# Design review: a minibinder for a Pseudomonadota carrier domain

The target is a carrier domain-containing protein from Pseudomonadota.

Target sequence: MSTEHDIADFITAFIADRTGVAANEIEPDENLGSYGLGSMQAVDLVGSLEDRYGVTLPPALVFQYPTVNELSVAVAQRAATAGV

Starting binder sequence: SSALERALRDRTFRRFWPGILEAVEEGEISPETAREWFKFFLDEFKEYAGLSDEEAREIMREFDRRLAEAAEEAARRAAQ

Predicted starting complex, target first:
Amino acid sequence: MSTEHDIADFITAFIADRTGVAANEIEPDENLGSYGLGSMQAVDLVGSLEDRYGVTLPPALVFQYPTVNELSVAVAQRAATAGV
Amino acid sequence: SSALERALRDRTFRRFWPGILEAVEEGEISPETAREWFKFFLDEFKEYAGLSDEEAREIMREFDRRLAEAAEEAARRAAQ
């Protein structure tokens, strides 16, 4: 499984946990705000991604890439660049 | 200053405020886009933190000042 797929699963789980929407109802190309994720929770998601993958991320990244697929690609790219 | 100081006690606000300004300074997002995203965030934060309309306007005015500074820095970096 790719690094992007693992990150997408993490993001989906975060959204499900915070919003109560079932993980299988979260469309990976839909705007995250459609599920009731607030902008503060979205910023917290970026922080959780930093902690999980050991990478520094701009907090506004989630606004630039506001779907599961887009954000997971953006995080994966930054994690690969920040590698040892 | 007191409204901003209270807002900066919040962990999420304290992360977002300098980060979005830095993104502008580094040229990652335009000042116009950053302003739209901060306003959207601040509207939600206002309800969360129980800020008055006046307190939110004070924070927005300070953001606009810092945004202008970040935009000037981005322009200086682009010229080099």

Every structure and every effect on binding described here comes from computational prediction, not from measurement.

## Helix 2 and the approach to target Met40

The first step puts isoleucine in place of the binder's Arg15, and in terms of predicted binding this is a setback from the starting design. From helix 2, the arginine lies against target Gly47 and Pro59 and forms a salt bridge with Glu50. Short, uncharged isoleucine cannot pair with that glutamate, which may explain why the variant has no dependable placement on the target. The starting design remains the template, the best design so far and the base for the next swap.

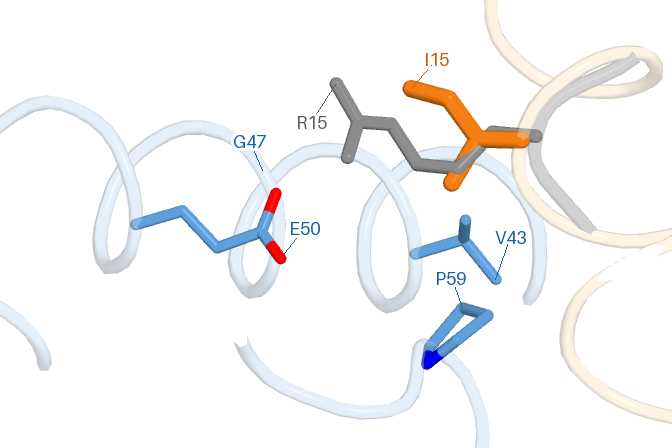
Isoleucine in place of Arg15 near target Val43, Gly47, Glu50 and Pro59, with the old side chain gray, the new one orange and target residues blue. The close-ups each come from a single predicted structure, whose polar contacts are dashed; the discussion ignores those that don't recur across predictions.

Phenylalanine in place of the binder's Trp17 is predicted to help binding. Neither ring makes lasting contact with the target from this helix 2 position, so contacts do not explain the gain. The smaller ring may sit better within the binder's own fold. Phe17 joins the template.

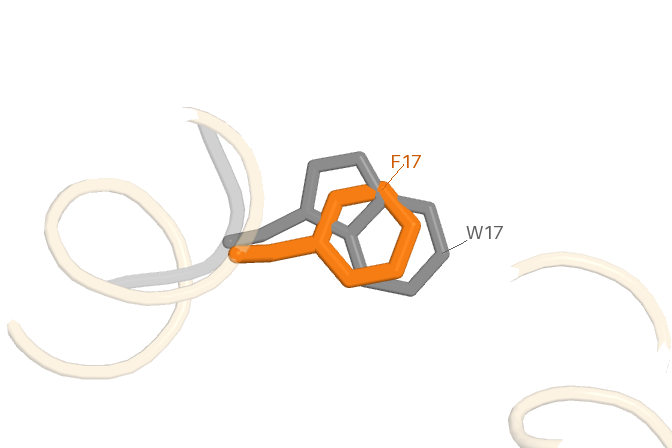
Phenylalanine in place of Trp17, with no target residue near enough to draw.

Valine in place of Asp10 and tyrosine in place of Arg15, introduced together into the template, shift computed binding very unfavorably. Asp10, in a loop, only grazes target Met40, whereas Arg15 meets target Val43, Gly47 and Pro59 and pairs with Glu50. The variant cannot be placed with confidence. Losing the charge pair is a plausible cause, though the two swaps cannot be judged separately, and neither is kept.

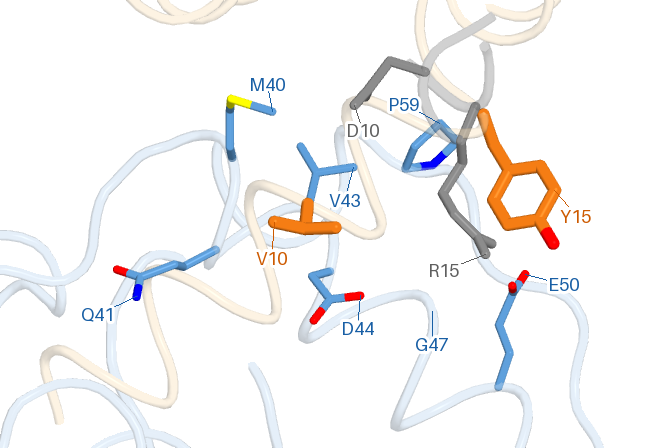
Tyrosine in place of Arg15 and valine in place of Asp10, laid onto the earlier pose near target Met40, Val43, Glu50 and Pro59.

With leucine in place of the binder's Phe45, the modelled complex seems much more loosely bound. The phenylalanine, on helix 3, rests against target Met40, and with leucine no convincing bound arrangement emerges. Aromatic rings make good partners for methionine, and leucine probably offers too little surface here. Phe45 stays.

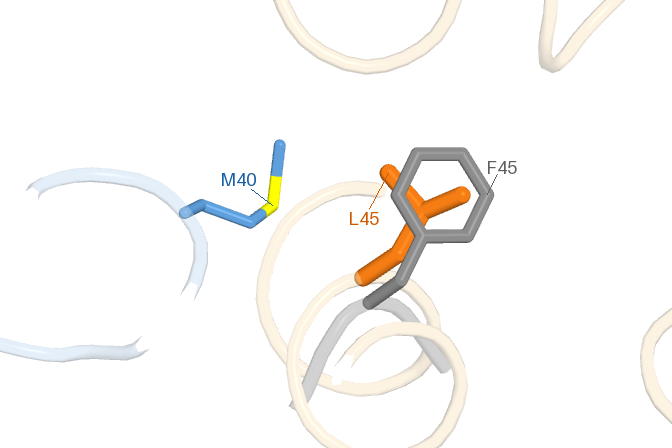
Leucine in place of Phe45, beside target Met40.

## The patch around target Ala60

In terms of predicted binding, glutamine in place of the binder's Ala23 is a large improvement over the template. Alanine, on helix 2, has no sustained contact with the target. Glutamine reaches target Pro58 and Ala60, and hydrogen bonds to the Ala60 backbone and to Gln64. Elsewhere, binder Ile20 now meets target Ala60, while binder Arg15 loses touch with target Pro59. The gain likely comes from an amide that spans the gap and can both donate and accept hydrogen bonds. Gln23 is carried forward.

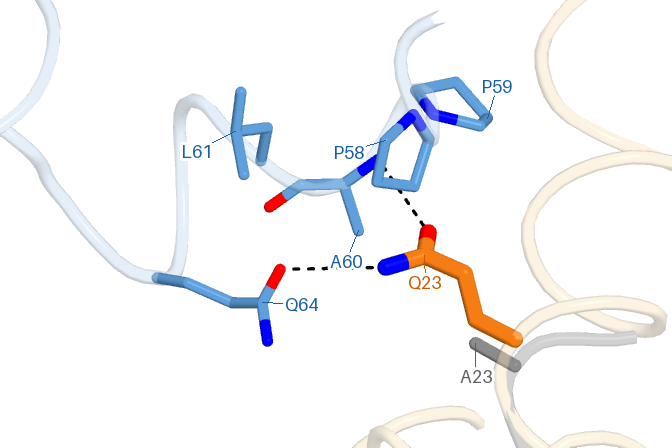
Glutamine in place of Ala23, with target Pro58, Pro59, Ala60, Leu61 and Gln64.

Alanine in place of the binder's Ile20 is expected to hurt binding badly. Isoleucine covers target Ala60 from helix 2, whereas alanine merely brushes target Pro59. Such a small target side chain presumably needs the binder to supply the nonpolar bulk that closes the space between them. The template keeps Ile20.

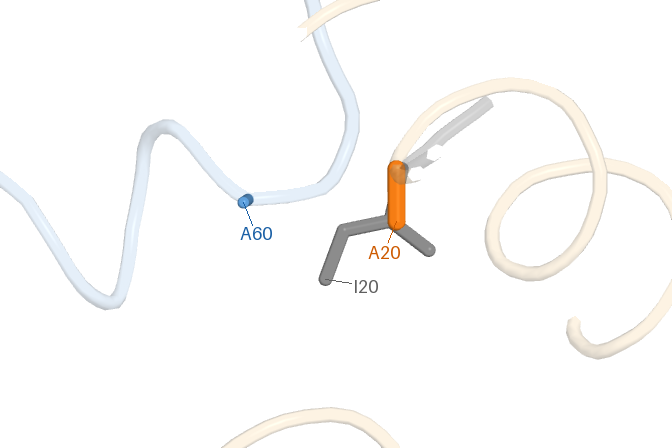
Alanine in place of Ile20, beside target Ala60.

Proline in place of the template's Phe16 shifts predicted binding sharply for the worse. The ring spans target Val43, Pro59, Ala60 and Phe63, and the proline variant finds no reliable position. Proline removes that broad hydrophobic surface and also lacks the backbone hydrogen that helix 2 needs for regular bonding, so both packing and fold may suffer. The swap is dropped.

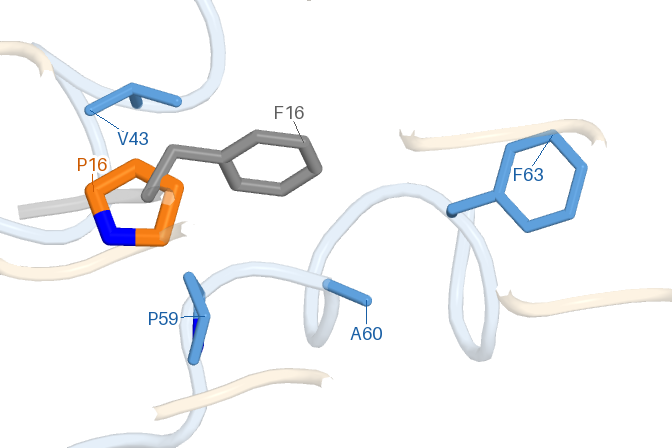
Proline in place of Phe16, with target Val43, Pro59, Ala60 and Phe63.

## Helix 3, facing target Ser39, Met40 and Phe63

With lysine in place of the binder's Glu44, the predicted complex appears far more loosely bound. Glutamate, on helix 3, nestles against target Gly38, Ser39 and Met40, hydrogen bonding to the backbone and side chain of Ser39. Lysine retains only the Met40 contact. Exposed backbone amides at the start of a target helix probably favor a carboxylate over an amine.

Nearby, binder Phe41 parts from target Ser39. Binder Thr12 gains contact with target Asp44 and the backbone of binder Phe40 bonds to target Ser39, but these do not compensate, and Glu44 stays.

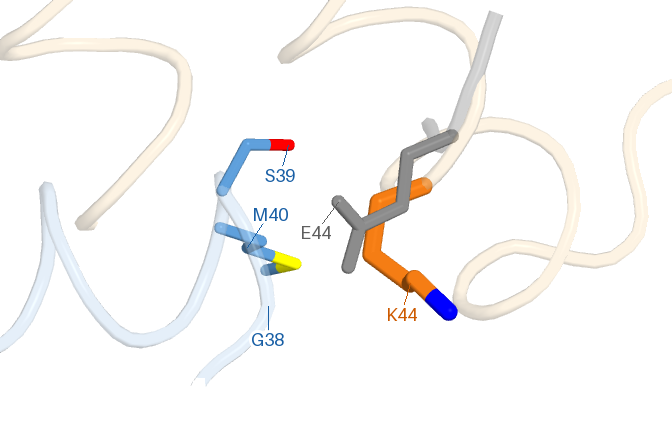
Lysine in place of Glu44, with target Gly38, Ser39 and Met40.

For computed binding, methionine in place of the binder's Phe41 is a major setback from the template. The ring touches target Ser39, Met40 and Val43 from helix 3, while methionine reaches only Met40. Binder Tyr48 also loses target Met40, although binder Arg15 gains a salt bridge with target Asp51. The site seems to need the shape of a phenyl ring as well as its hydrophobicity, and Phe41 is retained.

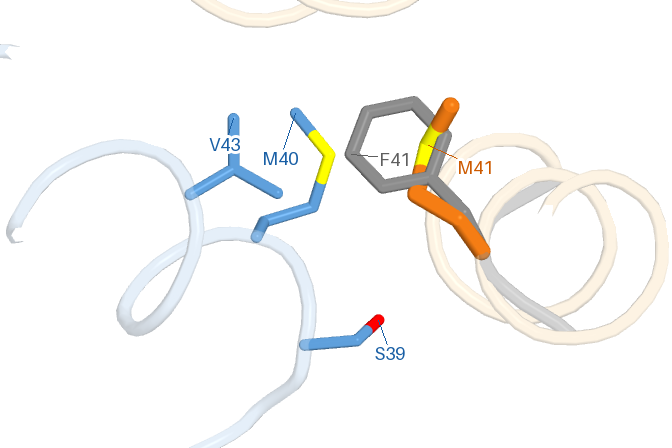
Methionine in place of Phe41, with target Ser39, Met40 and Val43.

Phenylalanine in place of the binder's Trp37 is predicted to hurt binding. Either ring on helix 3 meets target Ala60, Phe63 and Gln64, and binder Phe40 even gains contact with target Phe63. The contacts therefore leave the loss unexplained, though the larger indole may cover the same patch more fully. Trp37 remains.

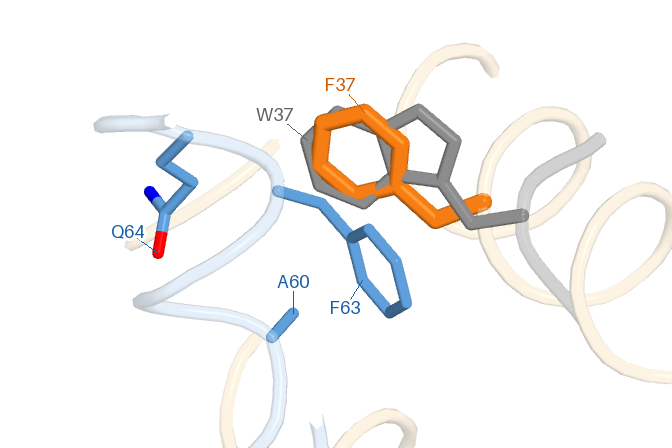
Phenylalanine in place of Trp37, with target Ala60, Phe63 and Gln64.

Asparagine in place of Asp10 and aspartate in place of Thr33, when added to the template, favorably shift modelled binding. Loop position 10 skims target Met40 before and after, and position 33, on helix 3, has no persistent target contact in either form. The contacts offer no explanation, and neither swap can take the credit alone. Both enter the template.

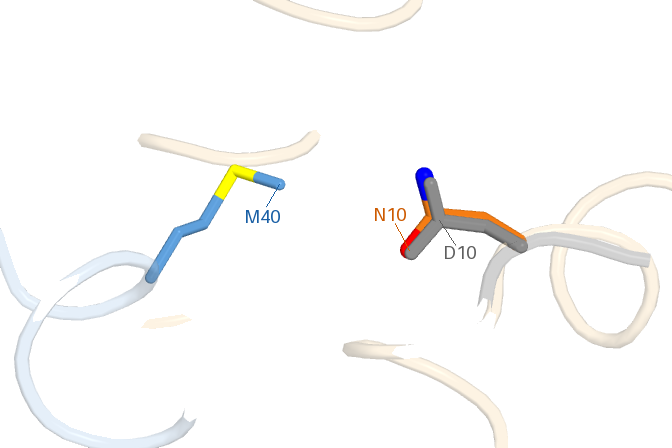
Asparagine in place of Asp10, beside target Met40.

With tryptophan in place of the binder's Phe41, the computed complex seems more loosely bound. Tryptophan keeps the contacts with target Ser39, Met40 and Val43, but binder Thr12 loses its own with Met40. The bigger ring may disturb its neighbors in a space that fits phenylalanine closely. The template is unchanged.

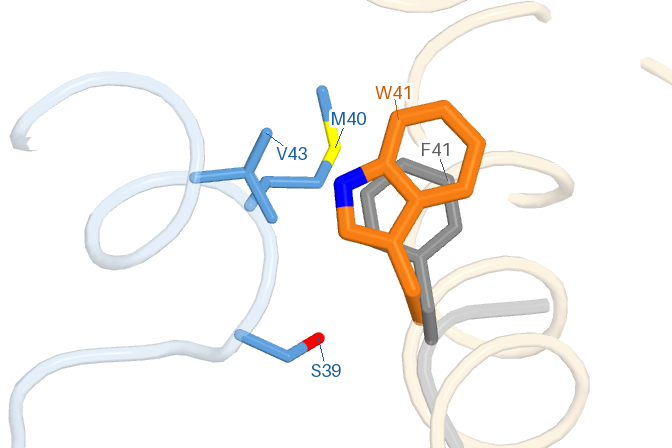
Tryptophan in place of Phe41, with target Ser39, Met40 and Val43.

## Around target Pro58 and Pro59

In terms of expected binding, alanine in place of the binder's Gly19 falls far behind the template. Glycine, on helix 2, only just reaches target Pro59, whereas alanine sits directly against it. Alanine usually suits a helix, but here its methyl group may prevent the two surfaces from approaching closely. An added contact need not be a favorable one, and Gly19 stays.

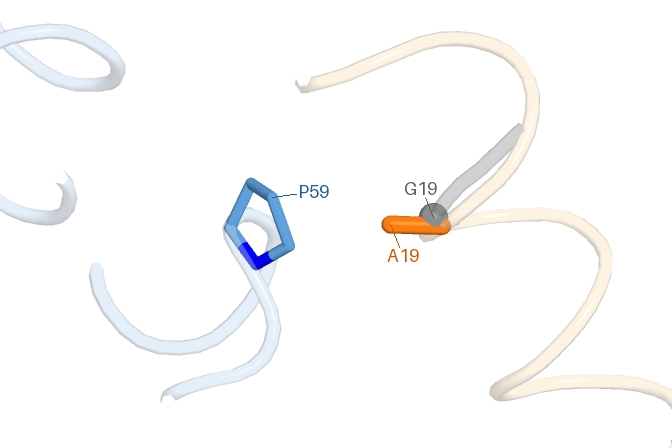
Alanine in place of Gly19, beside target Pro59.

Glutamine in place of the binder's Glu28 is roughly neutral for predicted binding. This loop glutamate leans on target Pro58 and forms a salt bridge with Arg78, while glutamine makes only glancing contact with target Pro58 and Gln64. The salt bridge apparently adds little, perhaps because water competes for both charges. The template keeps Glu28.

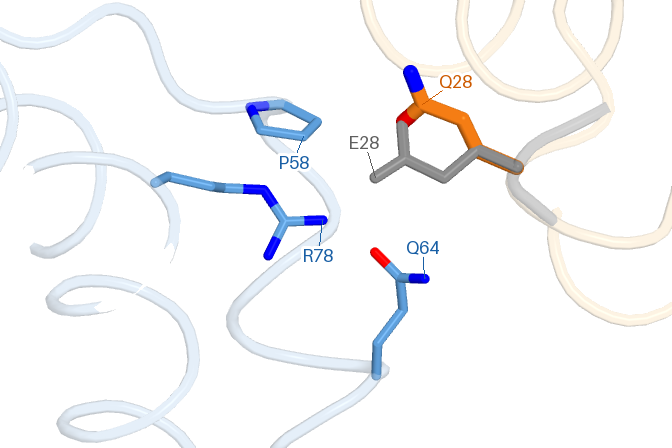
Glutamine in place of Glu28, with target Pro58, Gln64 and Arg78.

Isoleucine in place of Gly19 and leucine in place of Phe41, made together in the template, shift computed binding very unfavorably. Ile19 presses on target Pro59, and Leu41 meets target Phe63 instead of Ser39, Met40 and Val43. The whole binder moves: its Arg15 loses the salt bridge with target Glu50, its Phe16 and Ile20 leave target Ala60, and its Phe40 picks up target Phe63. Swaps at each position have already fared poorly alone, so both may contribute. Neither is kept.

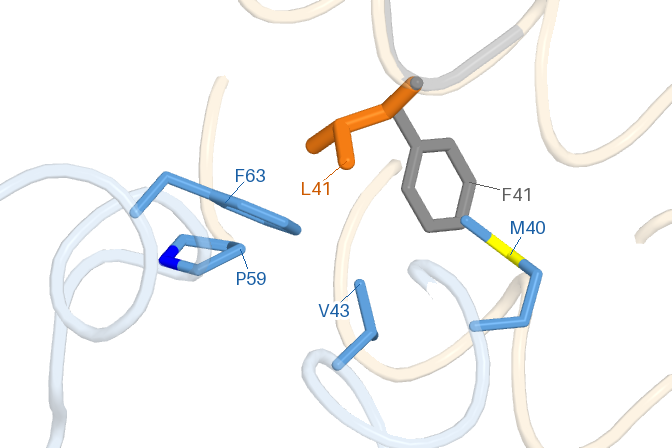
Leucine in place of Phe41, with the old binder laid onto the new pose near target Met40, Val43, Pro59 and Phe63.

## The target's polar side chains: Glu50, Asp44 and Gln64

With glutamine in place of Arg15 and methionine in place of Ile20 on the binder's helix 2, the modelled complex seems much more loosely bound. Arginine's contacts with target Val43 and Gly47 and its salt bridge with Glu50 give way to a faint touch on Glu50 and Pro59. Met20 still meets target Ala60, but binder Phe16 no longer does. The result fits a need for arginine at position 15, although methionine may share the blame. Both swaps are discarded.

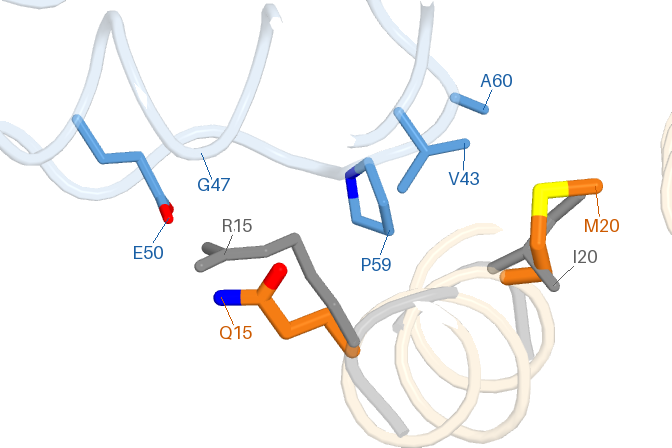
Glutamine in place of Arg15 and methionine in place of Ile20, with target Val43, Gly47, Glu50, Pro59 and Ala60.

For predicted binding, lysine in place of the binder's Thr12, with leucine in place of its Tyr48, is a move backward. On helix 2, lysine keeps threonine's contacts with target Met40 and Val43 and trades a hydrogen bond to Asp44 for a salt bridge. On helix 3, leucine touches target Met40 as tyrosine does, while binder Phe40 loses target Ser39. Looser packing may outweigh the new charge pair, but neither swap is isolated. The template stands.

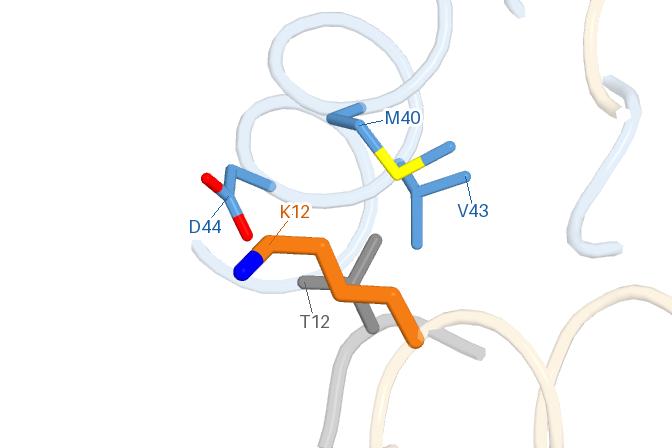
Lysine in place of Thr12, with target Met40, Val43 and Asp44.

Glutamate in place of the binder's Gln23, together with aspartate in place of its Glu28, is predicted to hurt binding. Glu23 keeps the contacts with target Pro58 and Ala60, including the backbone hydrogen bond, but loses the bond to Gln64, possibly because a carboxylate cannot donate one. The shorter Asp28 gives up target Pro58 and Arg78 and only grazes Gln64. The earlier tolerance of glutamine at position 28 points toward position 23 as the cause, without proving it. Neither swap is adopted.

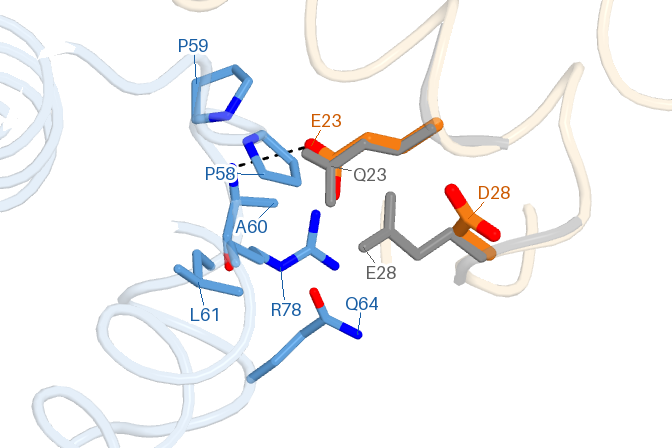
Glutamate in place of Gln23 and aspartate in place of Glu28, with target Pro58, Ala60, Gln64 and Arg78.

## The interface as a whole

The best design in the series has asparagine in place of Asp10, phenylalanine in place of Trp17, glutamine in place of Ala23 and aspartate in place of Thr33. Its predicted binding is far better than that of the starting design, and its interface is modelled with confidence.

Final binder sequence: SSALERALRNRTFRRFFPGILEQVEEGEISPEDAREWFKFFLDEFKEYAGLSDEEAREIMREFDRRLAEAAEEAARRAAQ

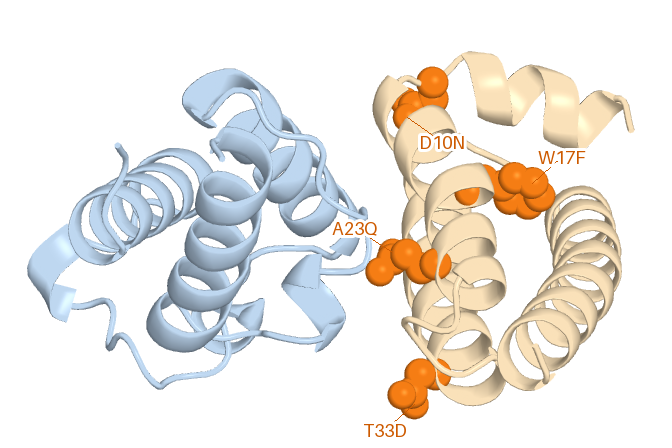
The whole final complex, with the target pale blue, the binder pale orange and side chains that differ from the start as orange spheres.

The predictions favor a binder that covers the target's nonpolar surface with closely fitted, mostly aromatic side chains. Binder Phe16 spans target Val43, Pro59, Ala60 and Phe63, with binder Ile20 and Trp37 adding cover at Ala60. Binder Phe41 and Phe45 enclose target Met40, alongside binder Thr12 and Tyr48. Size and shape matter: position 41 prefers phenylalanine to methionine or tryptophan, while position 37 prefers tryptophan to phenylalanine.

Around that core, they favor arginine at binder position 15 for target Glu50, glutamine at 23 for the target's Ala60 backbone and Gln64, and glutamate at 44 for target Ser39 and, in the final model, the Met40 backbone. The salt bridge from binder Glu28 appears dispensable. Binder Phe17 and the pairing of Asn10 with Asp33 are favored for reasons the contacts do not reveal.

Within the binder, the predictions argue against adding a side chain at Gly19, putting proline at 16, reversing the charge at 44, replacing Arg15 with an uncharged residue, or trimming the side chains at 20 and 45.